A protein surface that mixes hydrophobic side chains, charged groups and exposed backbone poses a chemical problem: a binder must cover the oily parts while offering partners to the polar groups it takes out of water. The target here, a bacterial DUF1801 domain-containing protein, presented such a surface.

Target sequence: MKQTVLMEKYPIYTIQINKQESLYADVDQIIGYFKEKIEADPVAAYIGEFDHYGHTETLGGEINPDINAAKIVIFCFGQKLPNPQIMAARPRSIGVADMGGHFTVSFLEAPMEAINATLQSWVKGLIRH

Starting minibinder, 65 residues: NPEPDFDEVEDAGDEMYFLVVGLEENPDGDPEVRARARAELRRLLARYGKYMTKSLRRRALAVLA

Predicted structure:
């Protein structure tokens, strides 16, 4: 995945997956795939999903016209809540947007490298080989 | 020397990130608060640094210099 800096301060991993190369046809199927990967992972736990596109429409907000659908899968790694400040960094999420010809999949860099490796492995599983 | 478990490393990583950002964004902060933050960051880096991203390790070393 390509790593970049969102707003020059927030490293993210992001990839564009051409729909012809995707094993999945739409955002809902991709969110379901991530739910399955999360639930199968020994240290991850699924929390839910968030329809950001629908949310923004309900508010009457502006949506980039290239975005056709956008959802976020929400989850945590680990099983502890060690202190209240950690909630500023948890839960984690993966964003999925339908851009017409491709999907864009993105997530924030975690401090722990093994988490980034796991998330990148899940994202690569979207792509037919 | 037992290997730390996943939760221990993840918690340390998030704490290291908060300490690094706090030190970077508050160079004129209370010297005593900054000194305690640097001491904790040094402890975490020594014990957990090998499990962190290269970027986080580099930033941690920079604020400890």
């Amino acid at each position: 995945m390509k790593q970049t800096v969102l707003m020059e301060k927030y490293p993210i991993y992001t990839i564009q997956i051409n729909k012809q190369e995707s094993l999945y046809a739409d955002v809902d199927q991709i969110i379901g795939y991530f739910k399955e990967k999360i639930e199968a992972d020994p240290v991850a736990a699924y929390i839910g999903e968030f329809d950001h596109y629908g949310h923004t429409e309900t508010l009457g907000g502006e949506i980039n016209p290239d975005i056709n659908a956008a959802k976020i899968v929400i989850f945590c790694f680990g099983q502890k809540l060690p202190n209240p400040q950690i909630m500023a960094a948890r839960p984690r999420s993966i964003g999925v947007a339908d851009m017409g010809g491709h999907f864009t999949v993105s997530f924030l860099e975690a401090p722990m490298e093994a988490i980034n490796a796991t998330l990148q492995s899940w994202v690569k599983g979207l792509i037919r080989h | 020397n037992p290997e730390p478990d996943f939760d221990e490393v993840e918690d340390a990583g998030d704490e290291m990130y908060f300490l690094v950002v706090g030190l970077e964004e508050n160079p004129d902060g209370d010297p005593e608060v900054r000194a305690r933050a640097r001491a904790e960051l040094r402890r975490l880096l020594a014990r957990y640094g090998k499990y962190m991203t290269k970027s986080l390790r580099r930033r941690a070393l920079a604020v400890l210099a």

All structures and effects below came from computational prediction, and none was confirmed by experiment.

The binder's first helix laid Phe6 against target Val43, Phe77, Gly78, Met112 and Ile115, while its Glu10, Asp11 and Asp14 all formed salt bridges with target Arg90. Around the loop between the second and third helices, binder Tyr51 and Thr53 made backbone hydrogen bonds with target Glu113 and Pro111, respectively. Each candidate was made by mutating the current lead, the best binder up to that point.

The first candidate carried asparagine in place of Asp11 and outperformed the starting design in silico. The new amide still rested on target Pro82, but met target Arg90 through a hydrogen bond instead of a salt bridge. Binder Asp7 gained a hydrogen bond to the backbone of target Lys80, while binder Phe18 lost contact with target Ala88. With other carboxylates already around the arginine, this charge may have been surplus. The candidate became the current lead.

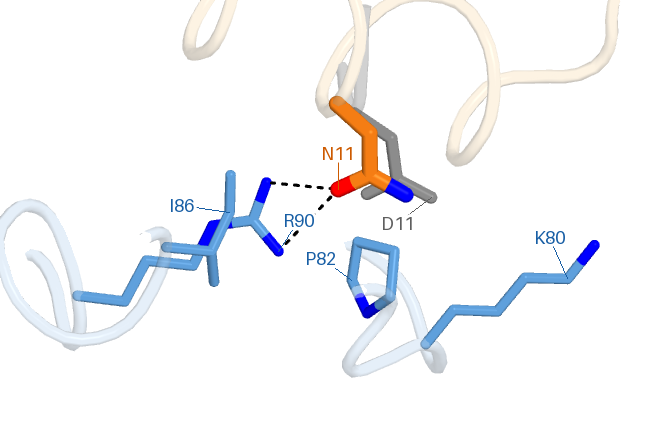
Asparagine in place of Asp11 near target Pro82 and Arg90, with the old side chain gray, the new one orange and target residues blue. Dashes in these pictures mark polar contacts in a single prediction; the text counts only contacts that most of the models share.

Tryptophan in place of Asn11, together with serine in place of Thr53, was expected to reduce affinity. The indole lay on target Pro82 without the hydrogen bond to target Arg90. Serine kept the loop's backbone bond and added a hydrogen bond to target Glu109, but left target Glu113. Either loss could have mattered, and a new salt bridge from binder Glu25 to target Lys9 evidently did not compensate.

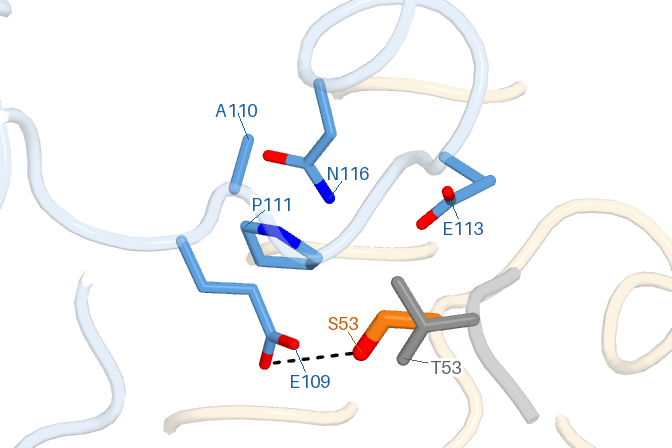
Serine in place of Thr53, with target Glu109, Pro111 and Glu113.

With isoleucine in place of Met52 and asparagine in place of Thr53, the next candidate outperformed the current lead in silico. Isoleucine sat against target Pro111 as methionine had. Asparagine preserved threonine's contacts and added hydrogen bonds to the backbone of target Ala110 and Pro111. An amide suits exposed backbone, although neither loop mutation could be credited separately. Both were carried forward.

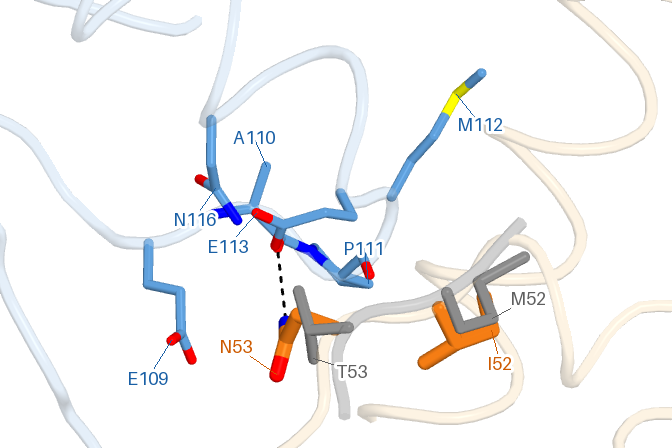
Isoleucine in place of Met52 and asparagine in place of Thr53, beside target Ala110, Pro111 and Glu113.

Glutamate in place of Phe6 and aspartate in place of Asn53 underperformed severely in silico. The binder could no longer be placed reliably on the target, so no new contacts could be read. Plausible causes were a charge in the hydrophobic patch that phenylalanine had covered, and another beside the acidic target residues Glu109 and Glu113.

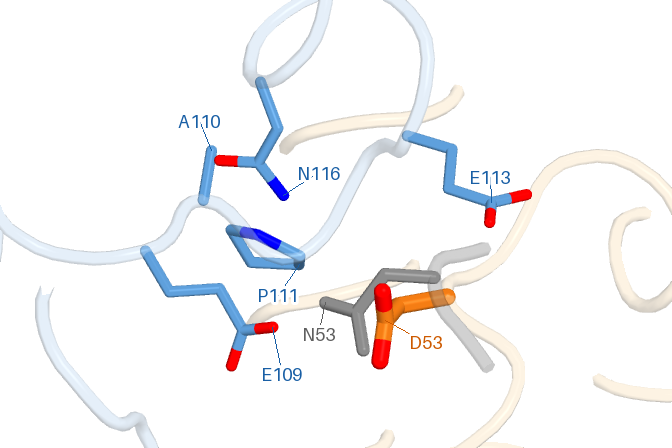
Aspartate in place of Asn53, with target Glu109, Pro111 and Glu113.

A single mutation, glycine in place of Glu10, was expected to reduce affinity. Glutamate had lain against target Phe77 and Ile115 while pairing with target Arg90, whereas glycine only grazed target Arg90 and Met112. The lost packing and polar contact probably explained the result, and glycine's flexibility may also have loosened the first helix.

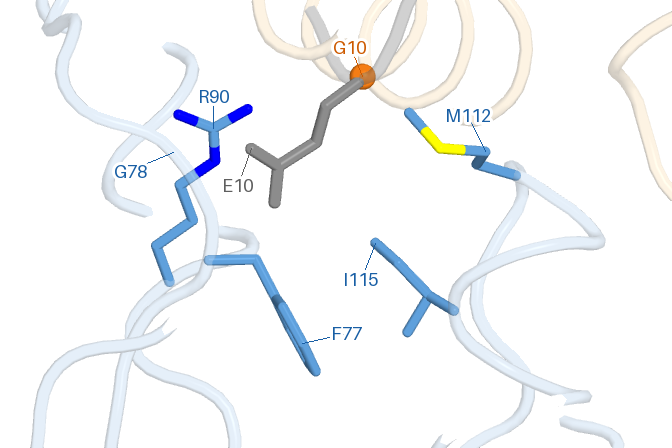
Glycine in place of Glu10, near target Phe77, Arg90 and Ile115.

In the third helix, valine in place of Arg59 underperformed in silico. Arginine had only brushed target Glu8, Lys9 and Pro11, and valine made no lasting contact, so the contacts explained little. Valine's poorer fit to helical geometry, or the loss of a long-range attraction, may have contributed.

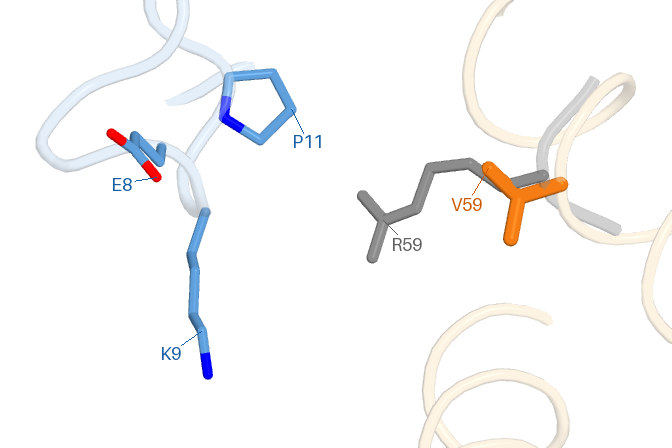
Valine in place of Arg59, with target Glu8, Lys9 and Pro11.

Combining glutamate in place of Asn11 with tyrosine in place of Asp14 was expected to reduce affinity greatly. Both original residues had engaged target Arg90, and the mutant gave no dependable bound structure. Returning a charge to position 11 while exchanging the neighboring carboxylate for a bulky ring may have disrupted that polar network.

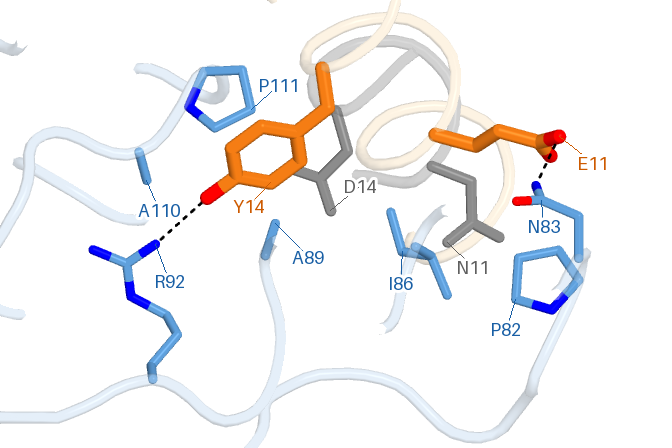
Glutamate in place of Asn11 and tyrosine in place of Asp14, with target Pro82, Ile86 and Ala89.

The candidate bearing isoleucine in place of Phe6 and glutamine in place of Asp14 underperformed in silico. Isoleucine reached target Phe77, Met112 and Ile115 but missed Val43 and Gly78. Glutamine touched target Ala89, giving up target Ile86 and the salt bridge to target Arg90. Binder Glu10 also lost its bridge to that arginine, while binder Asp7 and Asp5 formed new ones with target Arg90 and Lys80, respectively. The first helix seemed to have settled into a less favorable arrangement.

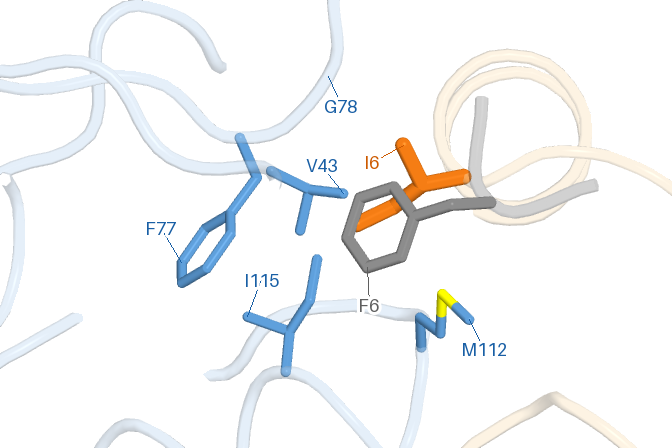
Isoleucine in place of Phe6, among target Val43, Phe77, Met112 and Ile115.

Histidine in place of Phe6, paired with aspartate in place of Glu24, was expected to reduce affinity. Histidine retained most of phenylalanine's partners but lost target Gly78, and binder position 24 had no persistent contact in either form. The smaller, more polar ring in a hydrophobic patch was therefore the likelier cause, though it was not tested alone.

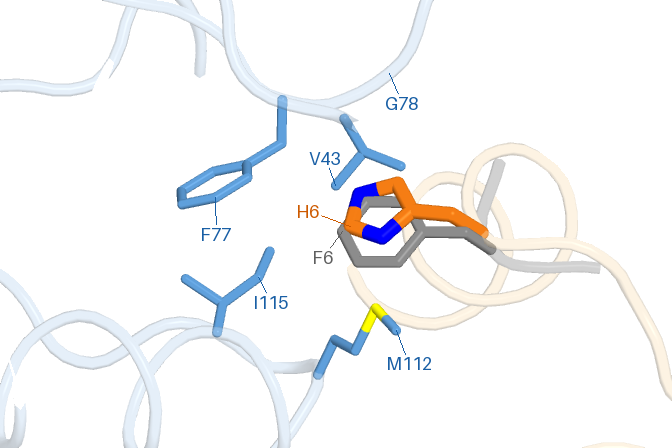
Histidine in place of Phe6, among target Val43, Phe77, Gly78 and Met112.

Next came glutamine in place of Glu10 and aspartate in place of Tyr17, which together outperformed the current lead in silico. Glutamine stayed against target Phe77, Arg90 and Ile115, trading the salt bridge for a hydrogen bond to the Phe77 backbone. An amide can donate such a bond, which a carboxylate cannot. Aspartate settled on target Pro111, which tyrosine had only skimmed. Either change may have helped, and both were kept.

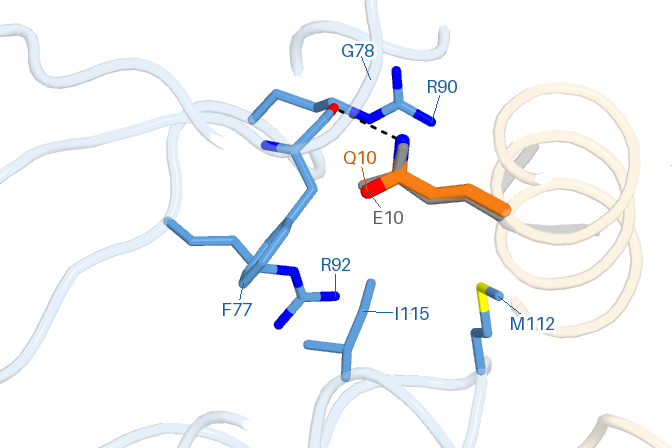
Glutamine in place of Glu10, beside target Phe77, Arg90 and Ile115.

Alanine in place of Gly13 and arginine in place of Ser55 were jointly expected to enhance affinity. Both old residues had scarcely reached the target. Alanine's methyl group now met target Pro111 and Met112, and may also have steadied the first helix. From the third helix, arginine lay against target Pro11 and formed a salt bridge with target Glu109. Although binder Ile52 eased away from target Pro111, this candidate became the current lead.

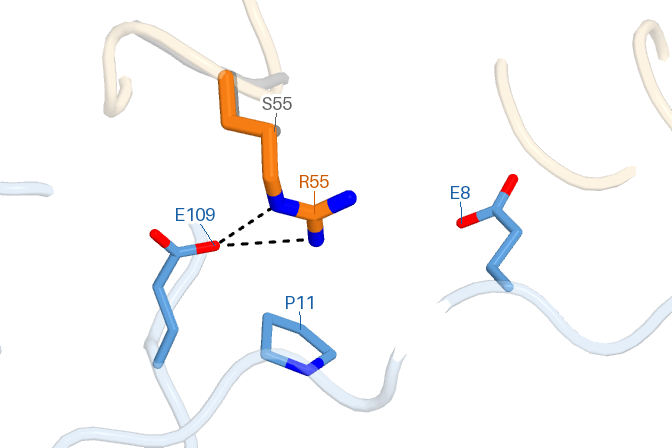
Arginine in place of Ser55, with target Pro11 and Glu109.

A candidate with asparagine in place of Asp7 and methionine in place of Gln10 underperformed in silico. Aspartate had hydrogen-bonded to the backbone of target Gln79 and Lys80, but asparagine held only the Gln79 bond. Methionine reproduced glutamine's packing without its bond to target Phe77. The result suggested that packing alone was a poor substitute for satisfying this stretch of backbone.

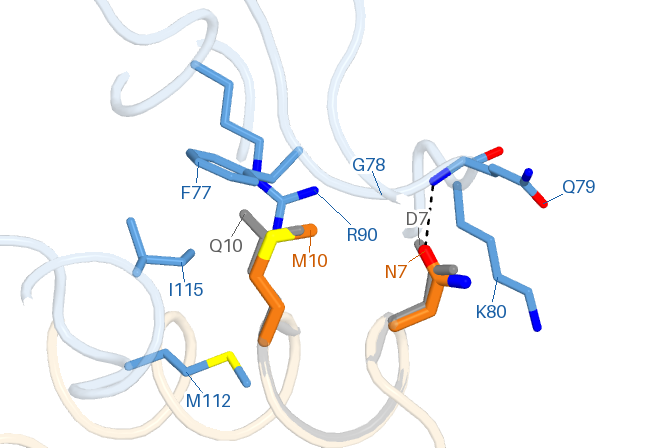
Asparagine in place of Asp7 and methionine in place of Gln10, along target Phe77, Gln79 and Lys80.

On its own, tyrosine in place of Asp14 was expected to reduce affinity. The ring spread over target Ile86, Ala89, Arg90 and Pro111, a wider area than aspartate had touched, but the salt bridge to Arg90 disappeared. Charge pairing appeared to be worth more here than added surface.

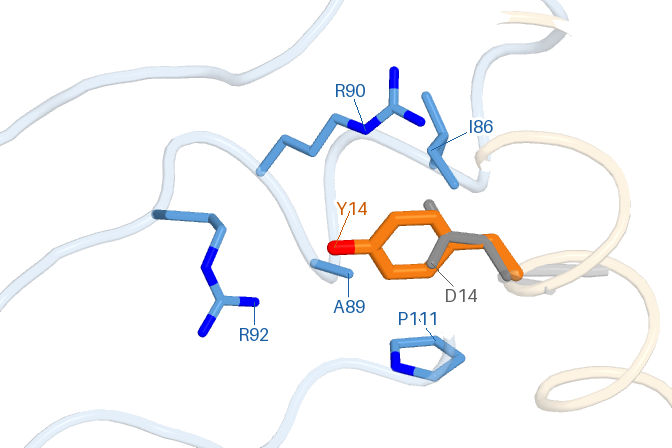
Tyrosine in place of Asp14, near target Ile86, Ala89, Arg90 and Pro111.

Valine in place of Asn53, accompanied by serine in place of Arg55, underperformed in silico. Valine maintained the backbone bond with target Pro111 and leaned on that residue, but its side chain could not hydrogen-bond to target Ala110. Serine surrendered both the contact with target Pro11 and the salt bridge with target Glu109, presumably because it was short and uncharged.

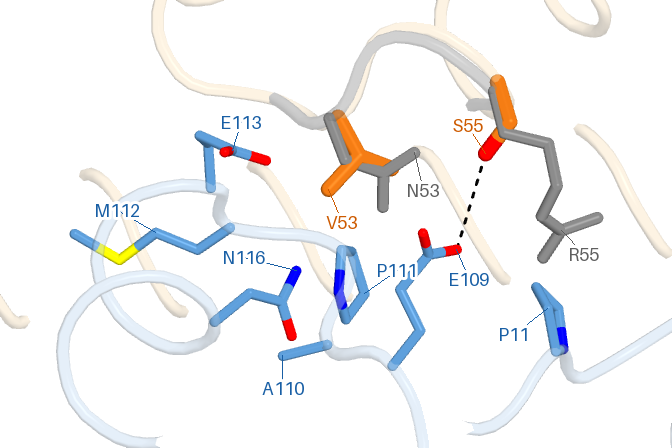
Valine in place of Asn53 and serine in place of Arg55, with target Pro11, Glu109 and Ala110.

Asparagine in place of Asp28 and threonine in place of Asn53 left predicted affinity essentially unchanged. Binder position 28, in a loop, had no stable target contact before or after. Threonine, like valine, lost the bond to target Ala110 while lying against target Pro111. That bond thus seemed dispensable, pointing to the loss of binder Arg55 as the likelier cost in the preceding candidate.

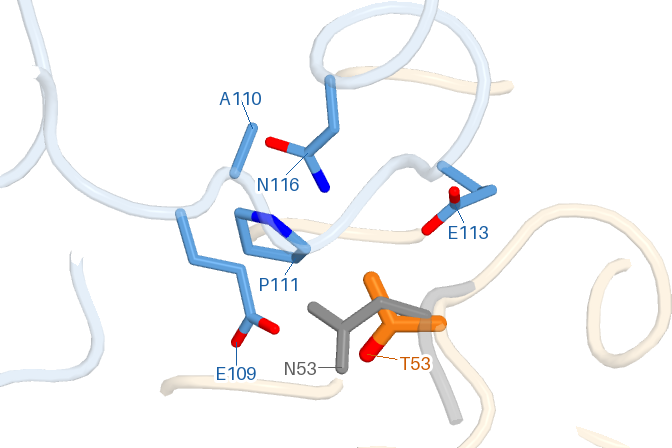
Threonine in place of Asn53, beside target Ala110, Pro111 and Glu113.

With glutamate in place of Gln10 and isoleucine in place of Ala13, the binder underperformed by a wide margin in silico. Glutamate recovered the salt bridge with target Arg90 but lost the bond to target Phe77 and the contact with target Ile115. Isoleucine touched the same residues as alanine, yet binder Leu56 left target Pro111, and binder Asn53 shifted from target Glu109 toward that proline. The branched side chain may have crowded the interface, though its effect was not isolated.

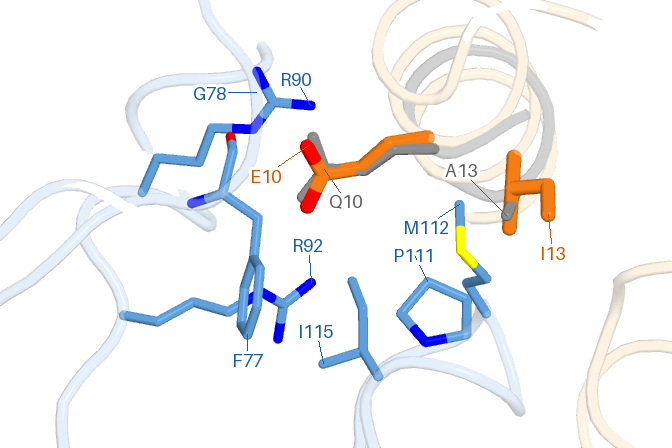
Glutamate in place of Gln10 and isoleucine in place of Ala13, with target Phe77, Arg90, Pro111 and Met112.

Valine in place of Asp14 and tyrosine in place of Ile52 were expected to reduce affinity sharply. Valine could not pair with target Arg90 and hardly reached target Ile86, while tyrosine remained as peripheral as isoleucine had become. Binder Gln10 lost contact with target Arg90, and target Ile86 exchanged binder Phe18 for binder Asn11. The missing carboxylate was a plausible cause, although tyrosine may have added to the penalty.

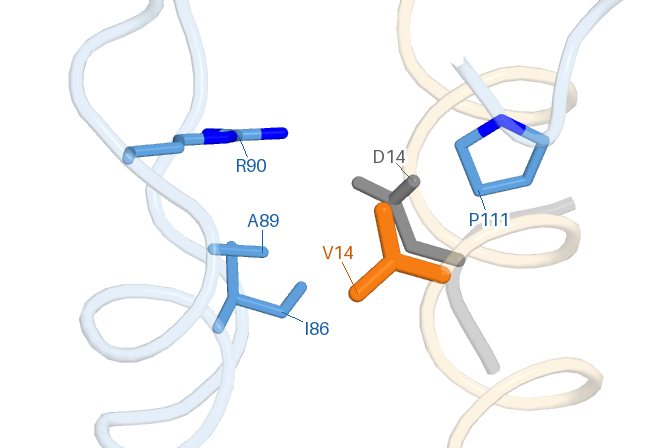
Valine in place of Asp14, near target Ile86, Ala89 and Arg90.

The best design overall was therefore the candidate that introduced Ala13 and Arg55, having inherited Gln10, Asn11, Asp17, Ile52 and Asn53. It far outperformed the starting binder in silico, and its interface was predicted with confidence.

Final sequence: NPEPDFDEVQNAADEMDFLVVGLEENPDGDPEVRARARAELRRLLARYGKYINKRLRRRALAVLA

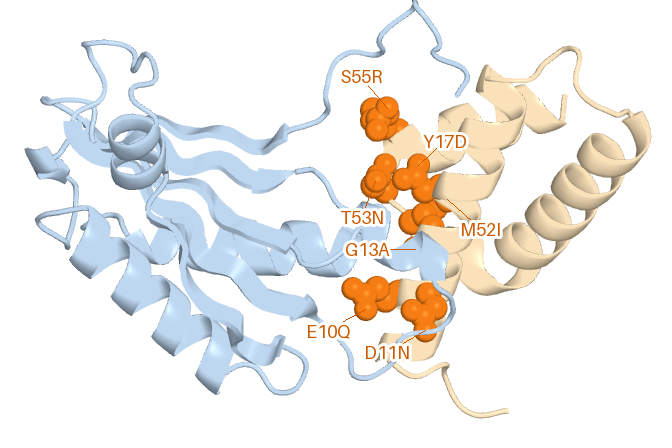
The final complex, with the target pale blue, the binder pale orange and side chains that differ from the start as orange spheres.

For this target, the predictions favored a first helix that combined hydrophobic cover with specific polar partners. Binder Phe6 supplied a large nonpolar ring for the patch around target Phe77 and Met112, supported by binder Val9 and a small alanine at position 13, while binder Phe18 covered target Gln85, Ile86 and Ala89. Binder Asp7 and Gln10 hydrogen-bonded to the target backbone. Around target Arg90, the preferred arrangement was a carboxylate at binder position 14 with neutral amides at 10 and 11.

Further along the binder, the favored designs kept backbone bonds from positions 51 and 53 to target Glu113 and Pro111, with asparagine or threonine serving about equally at 53. The best also had binder Arg55 paired with target Glu109 and binder Leu56 on target Pro111, and retained its Arg59. The predictions argued most directly against glycine at 10, tyrosine at 14 and valine at 59. Paired mutations also counselled against other replacements of Asp14, smaller or more polar residues at 6, bulk at 11 or 13, an acid at 53, and giving up the hydrogen bonds made by positions 7 and 10.